Engineer: The target is a dipeptidyl aminopeptidase/acylaminoacyl-peptidase-like protein from Chloroflexota: MTSFRRLAPFVLGLSLGAAVGPTVYRAAQAQRLMLFGMRQPLWRYPADLRLMAEDVEFPSQDGVTLRGWFIHRVNDDGTPAPAVVFVHGWPWNRCGNRAGATVLPDRTVDFLEPASALSNAGFHVLLFDLRNHGLSDASPPVTFGVNEARDVIGAVTMLRTRKDVDGARIGLIGYSMGANAALRAAPDCASIRSIVAVQPTSANVFAPNAARDVLGPAGPTLIRMGGLIHRAFGAPPFAAIAPAAWTPRLQDTDVLYIQGAGDRWGSLADVEAMAANTPRARPVIVAPSSERYGGYLYVVEHQAEIIAFFRETLGGESG

The starting design is a 64-residue minibinder: PSKEQLKEIFQEALELRDVFSKEKIDFIVEAFKEAGIYKEYKEFEEEHKDEVIEKDRKRDERES

Here is the predicted structure of the unmutated complex.
């Protein structure tokens, strides 16, 4: 009751804004997603790919309850195996993205297929929902990687409690906001040995570009209003959501950057700056698709390359 | 937000006060109410009342 009442006047105000025209409606819905995230339905399950999975619940570094699926790797000789954690983008969930759930232009991105491939390659896999998304608890606002980095640390901390997980050999695959969170978390968590960072983005790049894409030519001006509201709810300024400033701290972490050629929300220059500041960065992969989602889909389309990276960085010599 | 963070937020809102329509400014103020910082915002407005009045005048003249 109290939480519903606390949110109702503002939520009603966003809905009333929608009634005055299509651009205002889209602006109000985008603002709602920036503050509160989204509970997309789970639409694909480990059993659909005959994977053995455990429902898990664990605290973020700051105590927010997170939920997900832990897909076990069974070693014949009983030795611990490395793990890979998927860190989803905004406003997705542990399954990835199912297109058409929001006003944001999007494509479907399936996490279960690459998760299955990684499991078959000898890795435990963790698929979990970040705060404000899926079945995890709410802690508004969405911060595009800043607070979500605590969720990544919480996920890794949970994996380190597992006897069958080699806690020194954990890799991450992060997407957009999840890539930002992964890059921010790793310096504070030695267990994180390698990261595939897919279309990470500074908020000063992403915000005006996404606003233009969603709202048209007025978007970059309107996002100044959206940014004020975002900060009023406790977010850092967009200038502080800047992975290139964080990546010098990735001294012992191998990072593979993937940037889509068609990513109108991010930019190759931004990702190249992140990579240039990353001591152990691989050459940036530019996915050749003209679609904004091209980098995200590259992972599904090029699973062998992703597996090879994690074998090299987490598992040593392949058998 | 900290006291200094609030001051930065309110200063930017003041700078935008004659950029946006009255309706958009009212919407920002409603968001401040929901975020629990309305009292602090009203105190900031009083501290800067001459600038608030001038910006509202410029916006109202442009829109009339």
């Amino acid at each position: 009751m109290t939480s519903f009442r606390r949110l109702a006047p503002f939520v009603l105000g966003l809905s009333l804004g929608a009634a005055v025209g299509p651009t205002v409606y889209r602006a109000a819905q985008a603002q709602r997603l920036m503050l509160f995230g989204m509970r997309q339905p789970l639409w694909r399950y480990p059993a659909d790919l005959r994977l053995m999975a455990e429902d898990v619940e664990f605290p973020s570094q700051d105590g927010v309850t997170l939920r997900g699926w832990f897909i076990h790797r069974v070693n014949d000789d009983g030795t611990p195996a490395p793990a890979v954690v998927f860190v989803h983008g905004w406003p997705w969930n542990r399954c990835g993205n199912r297109a058409g759930a929001t006003v944001l232009p999007d494509r479907t991105v399936d996490f279960l297929e690459p998760a299955s491939a990684l499991s078959n390659a000898g890795f435990h896999v963790l698929l979990f929902d970040l705060r404000n998304h899926g079945l995890s608890d709410a802690s508004p606002p969405v911060t595009f990687g800043v607070n979500e980095a605590r969720d990544v640390i919480g996920a890794v901390t949970m994996l380190r409690t597992r006897k069958d997980v080699d806690g020194a050999r954990i890799g991450l695959i992060g997407y957009s906001m999840g890539a930002n969170a992964a890059l921010r978390a790793a310096p504070d968590c030695a267990s994180i040995r390698s990261i595939v960072a897919v279309q990470p983005t500074s908020a000063n790049v992403f915000a005006p570009n996404a606003a233009r894409d969603v709202l048209g030519p007025a978007g970059p001006t309107l996002i100044r209003m959206g940014g004020l509201i975002h900060r009023a709810f406790g977010a850092p300024p967009f200038a502080a959501i800047a992975p290139a400033a964080w990546t010098p701290r990735l001294q012992d972490t191998d990072v593979l950057y993937i940037q889509g050629a068609g990513d109108r929300w991010g930019s190759l220059a931004d990702v190249e700056a992140m990579a240039a500041n990353t001591p152990r960065a691989r050459p940036v992969i530019v996915a050749p698709s003209s679609e904004r989602y091209g980098g995200y889909l590259y992972v599904v389309e090029h699973q062998a390359e992703i597996i090879a990276f994690f074998r090299e960085t987490l598992g040593g010599e392949s058998g | 937000p900290s006291k200094e963070q609030l001051k930065e937020i309110f200063q930017e809102a003041l700078e935008l006060r004659d950029v946006f329509s009255k309706e958009k400014i009212d919407f920002i103020v409603e968001a401040f109410k929901e975020a629990g910082i309305y009292k602090e915002y009203k105190e900031f407005e009083e501290e800067h009342k001459d600038e608030v009045i001038e910006k509202d005048r410029k916006r109202d003249e442009r829109e009339s």

How does it sit?

Analyst: It has three helices but no reliable placement on the target. Nothing here has been made or tested, so all structures and binding effects are predictions.

Engineer: What does I9T, in the binder's first helix, do to affinity?

Analyst: Lowers it, as predicted. Threonine is smaller and more polar than isoleucine, but neither design docks convincingly, so contacts can't explain the loss.

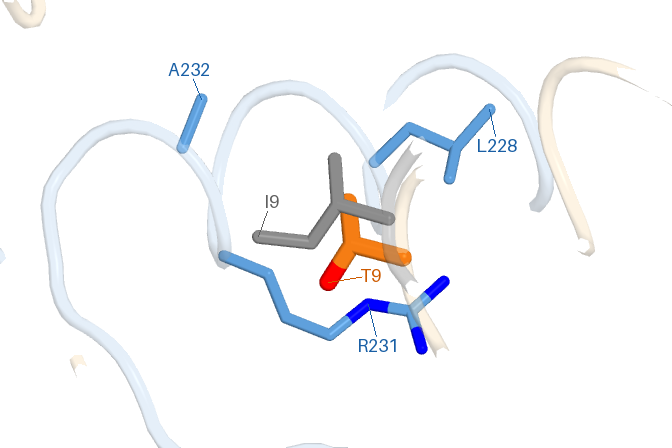
I9T near target L228, R231 and A232, with the old side chain gray, the new one orange and target residues blue. Throughout, dashed lines are the polar contacts of just the one model drawn; the text follows the consensus of the predictions, so the two can differ.

Engineer: Verdict on E8R, I9Y and I37F together?

Analyst: Detrimental in the model. A charge reversal and two aromatic rings, across the first and third helices, leave the placement uncertain. We keep the starting design.

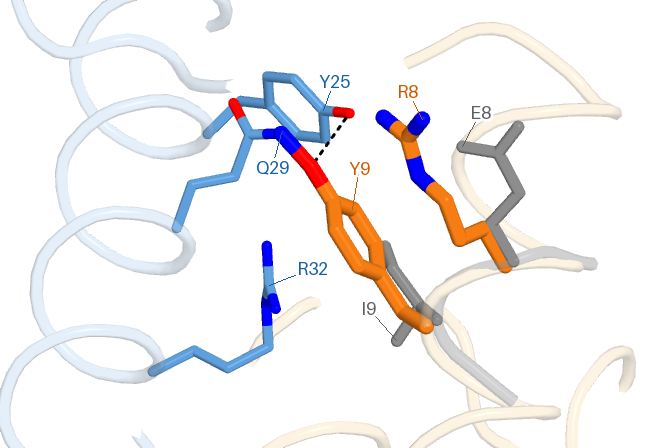
I9Y and E8R, with the old binder overlaid on the new pose, near target Y25, Q29 and R32.

Engineer: Is E12R with K24S a gain-of-affinity change?

Analyst: No, predicted affinity falls. The first helix swaps an acid for a base and the second loses a lysine, with no dependable interface emerging.

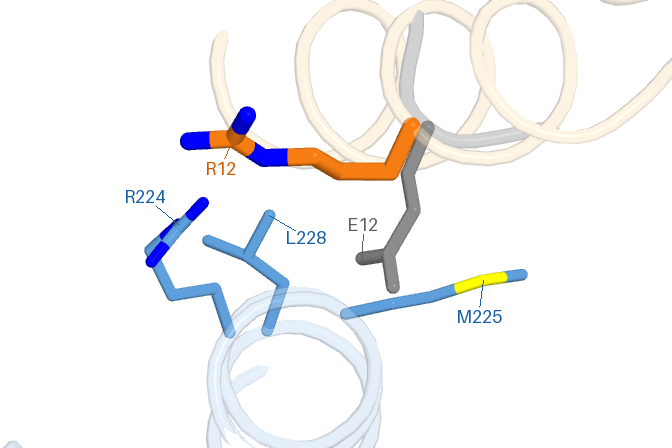
E12R, with the old binder overlaid on the new pose, near target R224, M225 and L228.

Engineer: What do A13I and K24L do to affinity?

Analyst: They're expected to lower it. Both add hydrophobic surface, yet the binder still finds no definite site.

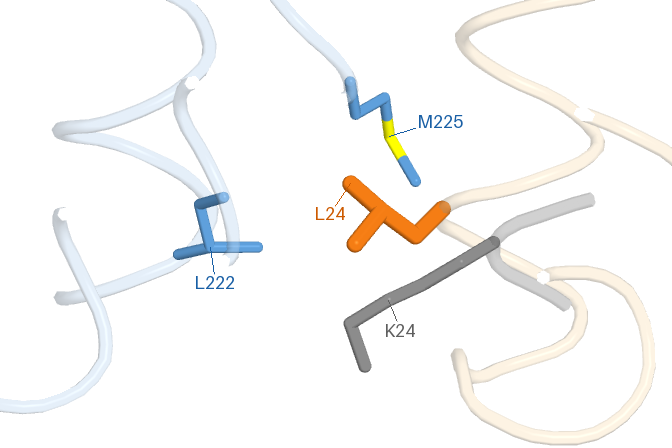
K24L near target L222 and M225.

Engineer: Verdict on F32N?

Analyst: Predicted to be detrimental. The second helix trades a hydrophobic ring for a small polar amide. That might cost internal or interface packing, but the pose remains too uncertain to say.

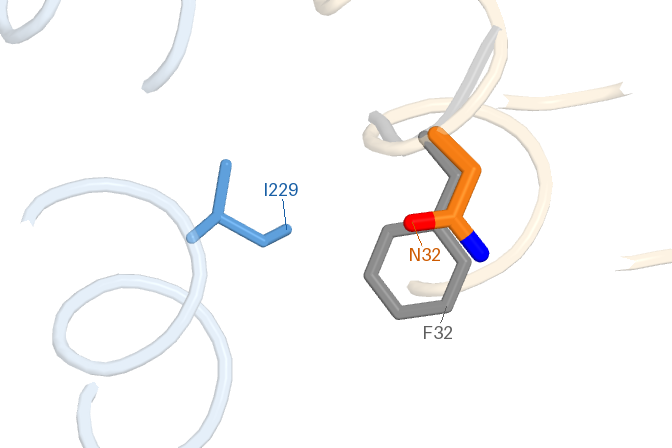
F32N, with the old binder overlaid on the new pose, near target I229.

Engineer: Do K7R, K24M and F27Y bring a gain in affinity?

Analyst: Yes, a large predicted gain, and the binder now has a definite pose. On its second helix, M24 rests against target M225, while Y27 meets target F10, M225 and I229. R7 makes no lasting contact. Methionine plausibly suits that nonpolar surface better than charged lysine, and tyrosine keeps a ring to cover it, though no replacement can be credited alone. This becomes the working design.

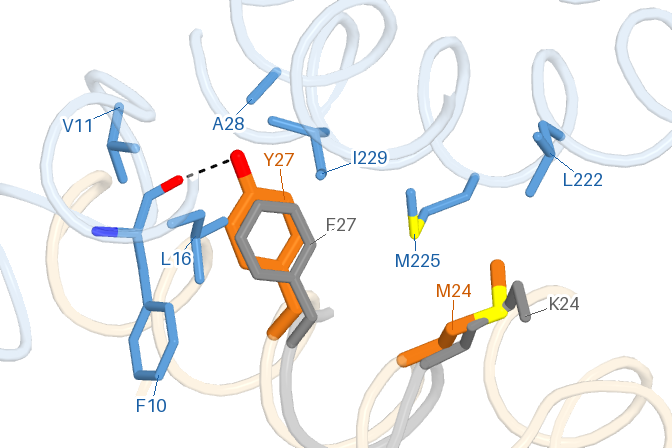
F27Y and K24M near target F10, L222, M225 and I229.

Engineer: What do I9Q, L16W and E30M do to its affinity?

Analyst: Lower it sharply, by prediction. In the working design, binder I9 lies against target L228 and R231, binder L16 grazes R224 and L228, and E30 brushes target L7. The variant loses that pose. Polar glutamine may suit the leucine contact poorly, or tryptophan may crowd it.

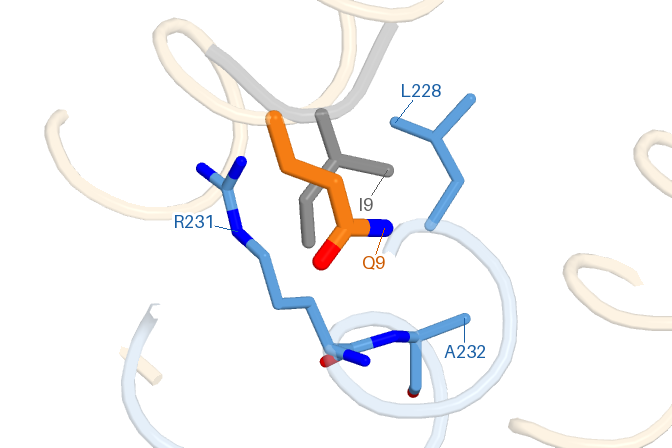
I9Q near target L228, R231 and A232.

Engineer: Verdict on L16Y with I28F?

Analyst: Strongly detrimental in the model. Binder I28 normally nestles against target M225 and L228, and binder L16 also skims L228. With rings at both positions the docking becomes unreliable, perhaps because they overfill that space.

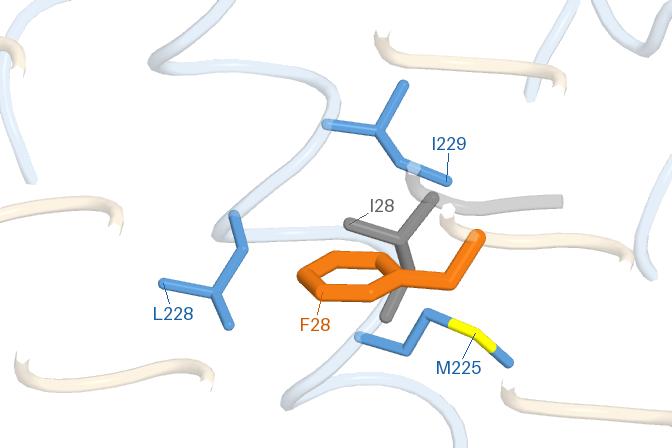
I28F near target M225, L228 and I229.

Engineer: Do I9W, E12D and A31L give a gain?

Analyst: No, predicted affinity drops steeply. Besides the I9 contacts, the working design has E12 lying along target L228 and forming a salt bridge with R231, and A31 against target I229. No clear pose survives. Aspartate keeps the charge but shortens the reach, while tryptophan and leucine need more room; any of these could matter.

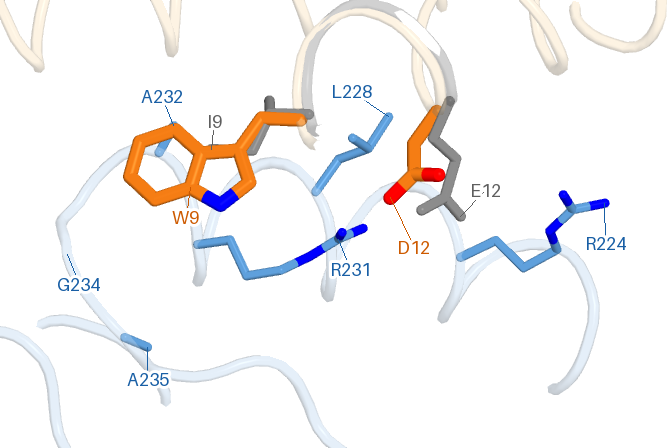
I9W and E12D, overlaid on the earlier pose, near target L228, R231 and A232.

Engineer: What do Y27R and A35E do to affinity?

Analyst: They're predicted to lower it greatly, leaving the placement unresolved. Y27 covers target F10, M225 and I229, and A35 touches target A232 and F233. Both replacements put charge against nonpolar surfaces, which probably cannot repay the cost of shedding water.

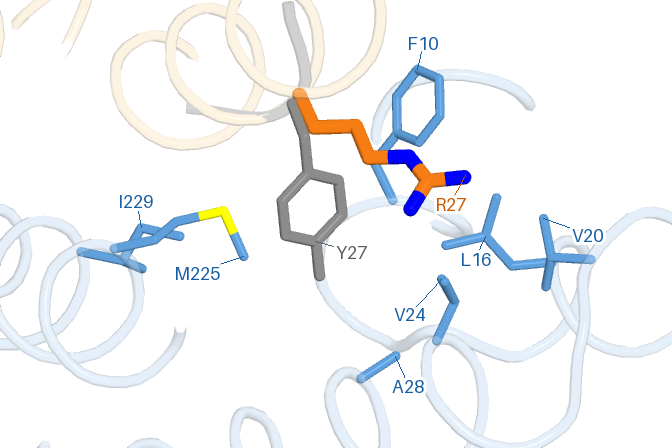
Y27R, overlaid on the earlier pose, near target F10, M225 and I229.

Engineer: Verdict on E12V with M24L?

Analyst: Very detrimental, as modelled, with no settled pose. Valine cannot form the salt bridge to target R231, and branched leucine may fit target M225 less well than flexible methionine. Their effects can't be separated.

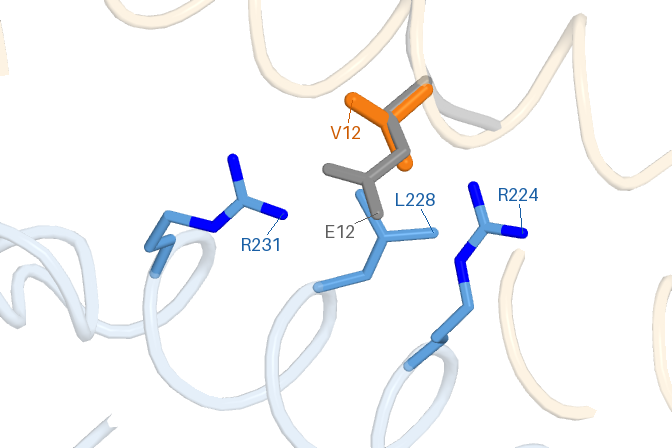
E12V, overlaid on the earlier pose, near target R224, L228 and R231.

Engineer: Is E34L a gain-of-affinity replacement?

Analyst: No, it reduces predicted affinity, though the binder stays docked. E34, on the second helix, leans on target F233, whereas leucine contacts target L12 instead. The new hydrophobic pairing apparently doesn't make up for what glutamate provides.

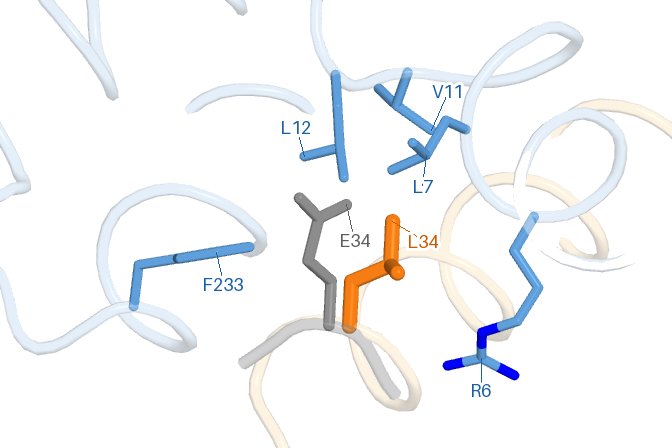
E34L near target L7, L12 and F233.

Engineer: What do L16F and E34D do to affinity?

Analyst: Lower it, in the prediction. Binder F16 engages target R224, M225 and L228 more fully than leucine does, but D34 meets target S3 instead of F233. Binder E23 and M24 also gain contacts with target G13 and L14, and E30 forms a salt bridge with target R6. So added contacts needn't help. Both replacements at position 34 give up F233, a possible common cause. The working design stands.

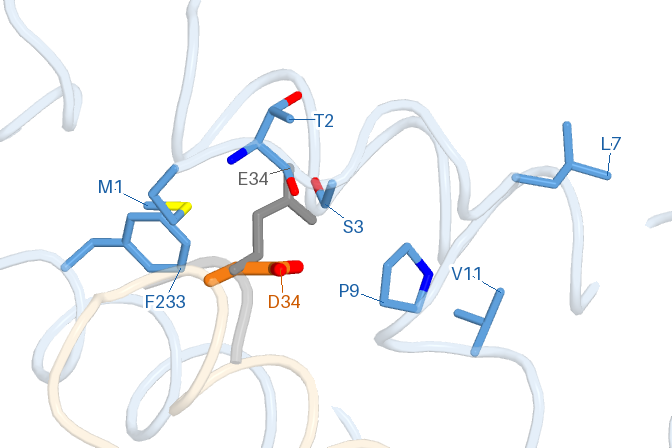
E34D near target S3, L7 and F233.

Engineer: Verdict on Y27K with A31K?

Analyst: Expected to be severely detrimental. Y27 and A31 both contact target I229 from neighboring helical turns, and with lysines there the pose dissolves. As with the variant carrying arginine at 27, charge on this hydrophobic patch is a likely problem.

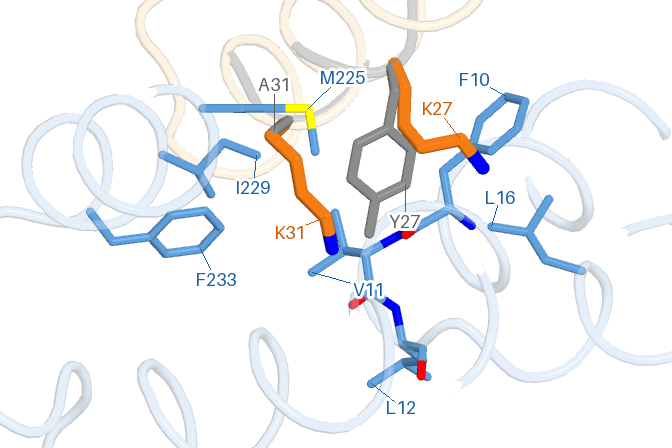
Y27K and A31K, overlaid on the earlier pose, near target F10, M225 and I229.

Engineer: Do E12M and E30M give a gain?

Analyst: No, a large predicted loss, and the docking turns uncertain. Methionine might preserve E12's contact with target L228, but not its salt bridge to R231. E30 only skims target L7, although E30M also appears in an earlier variant that loses the pose, so it may share the blame.

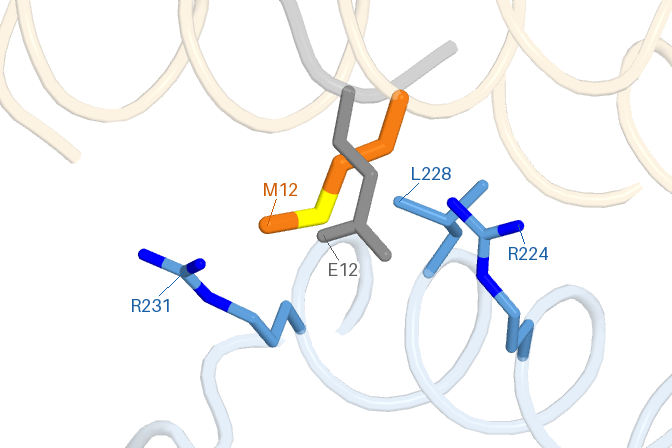
E12M near target R224, L228 and R231.

Engineer: What do V29S and D60E do to affinity?

Analyst: Raise it, according to the model. Neither position, in the second and third helices respectively, holds a target contact before or after. Elsewhere, binder F20 gains contact with target L228 while I9 loses it, suggesting an indirect adjustment of the fit. Both replacements join the working design.

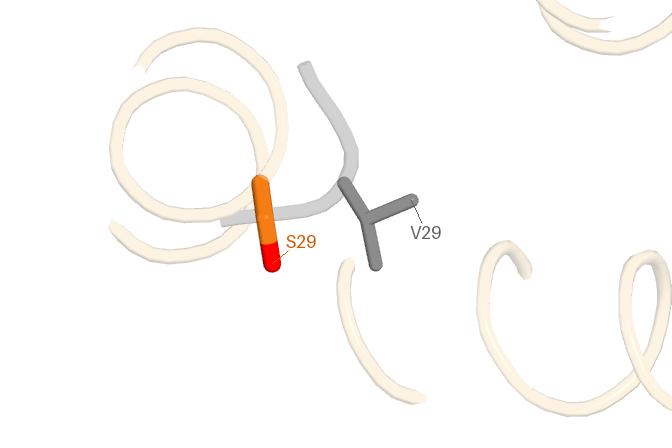
V29S, with no target residue close enough to be drawn.

Engineer: Verdict on S21T?

Analyst: Predicted to be beneficial, so it's kept. Position 21 lies in the loop between the first two helices, and neither side chain steadily touches the target. Threonine's branching might steady that loop, but contacts don't explain the gain.

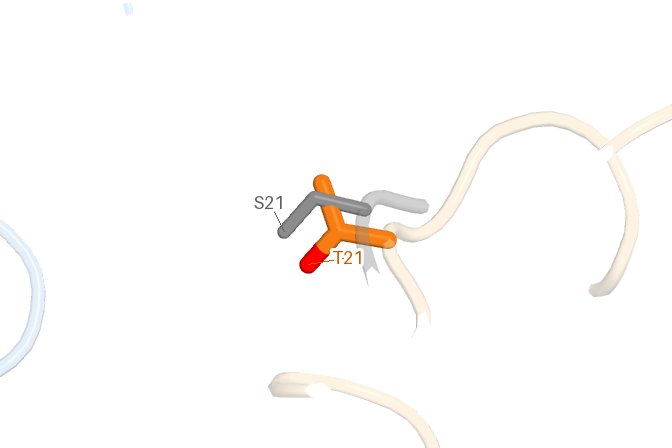
S21T, with no target residue close enough to be drawn.

Engineer: Which design is best overall?

Analyst: The one carrying K7R, S21T, K24M, F27Y, V29S and D60E. It has a confidently modelled interface and far better predicted binding than the start: PSKEQLREIFQEALELRDVFTKEMIDYISEAFKEAGIYKEYKEFEEEHKDEVIEKDRKREERES

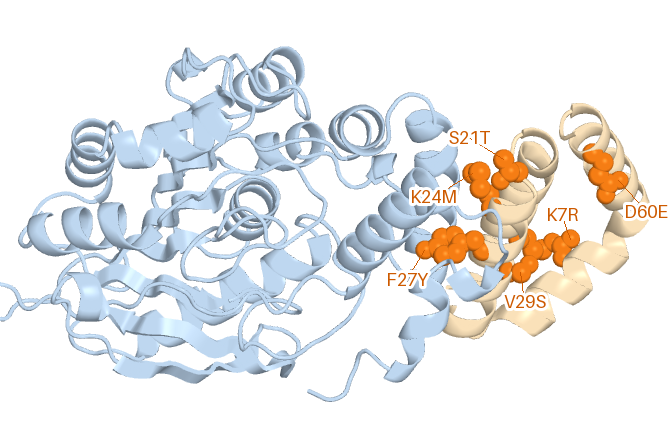
The final complex, with the target pale blue, the binder pale orange and side chains that differ from the start as orange spheres.

Engineer: What does this target want from a binder?

Analyst: The predictions favor a mostly nonpolar face against the target helix spanning T221 to F233. Binder F20, M24, Y27 and I28 converge on target M225, supplying two rings, a flexible methionine and a branched aliphatic chain. In this design Y27 also reaches target L16, A28 and I229. Further along, small A31 fits against target I229 and A35 against A232 and F233, with binder P1, F32 and I37 also meeting A232.

On the first helix, they favor aliphatic I9 and L16 beside target R231 and R224, and glutamate at 12 for the salt bridge to R231. Glutamate is also preferred at 34, where it now touches target L7.

They argue against charge at 27, 31 and 35, extra bulk at 9, 16, 28 and 31, and shortening or neutralizing E12. Those warnings come from combined replacements, so each is tentative. Modest changes away from the interface, like S21T, can still improve predicted binding.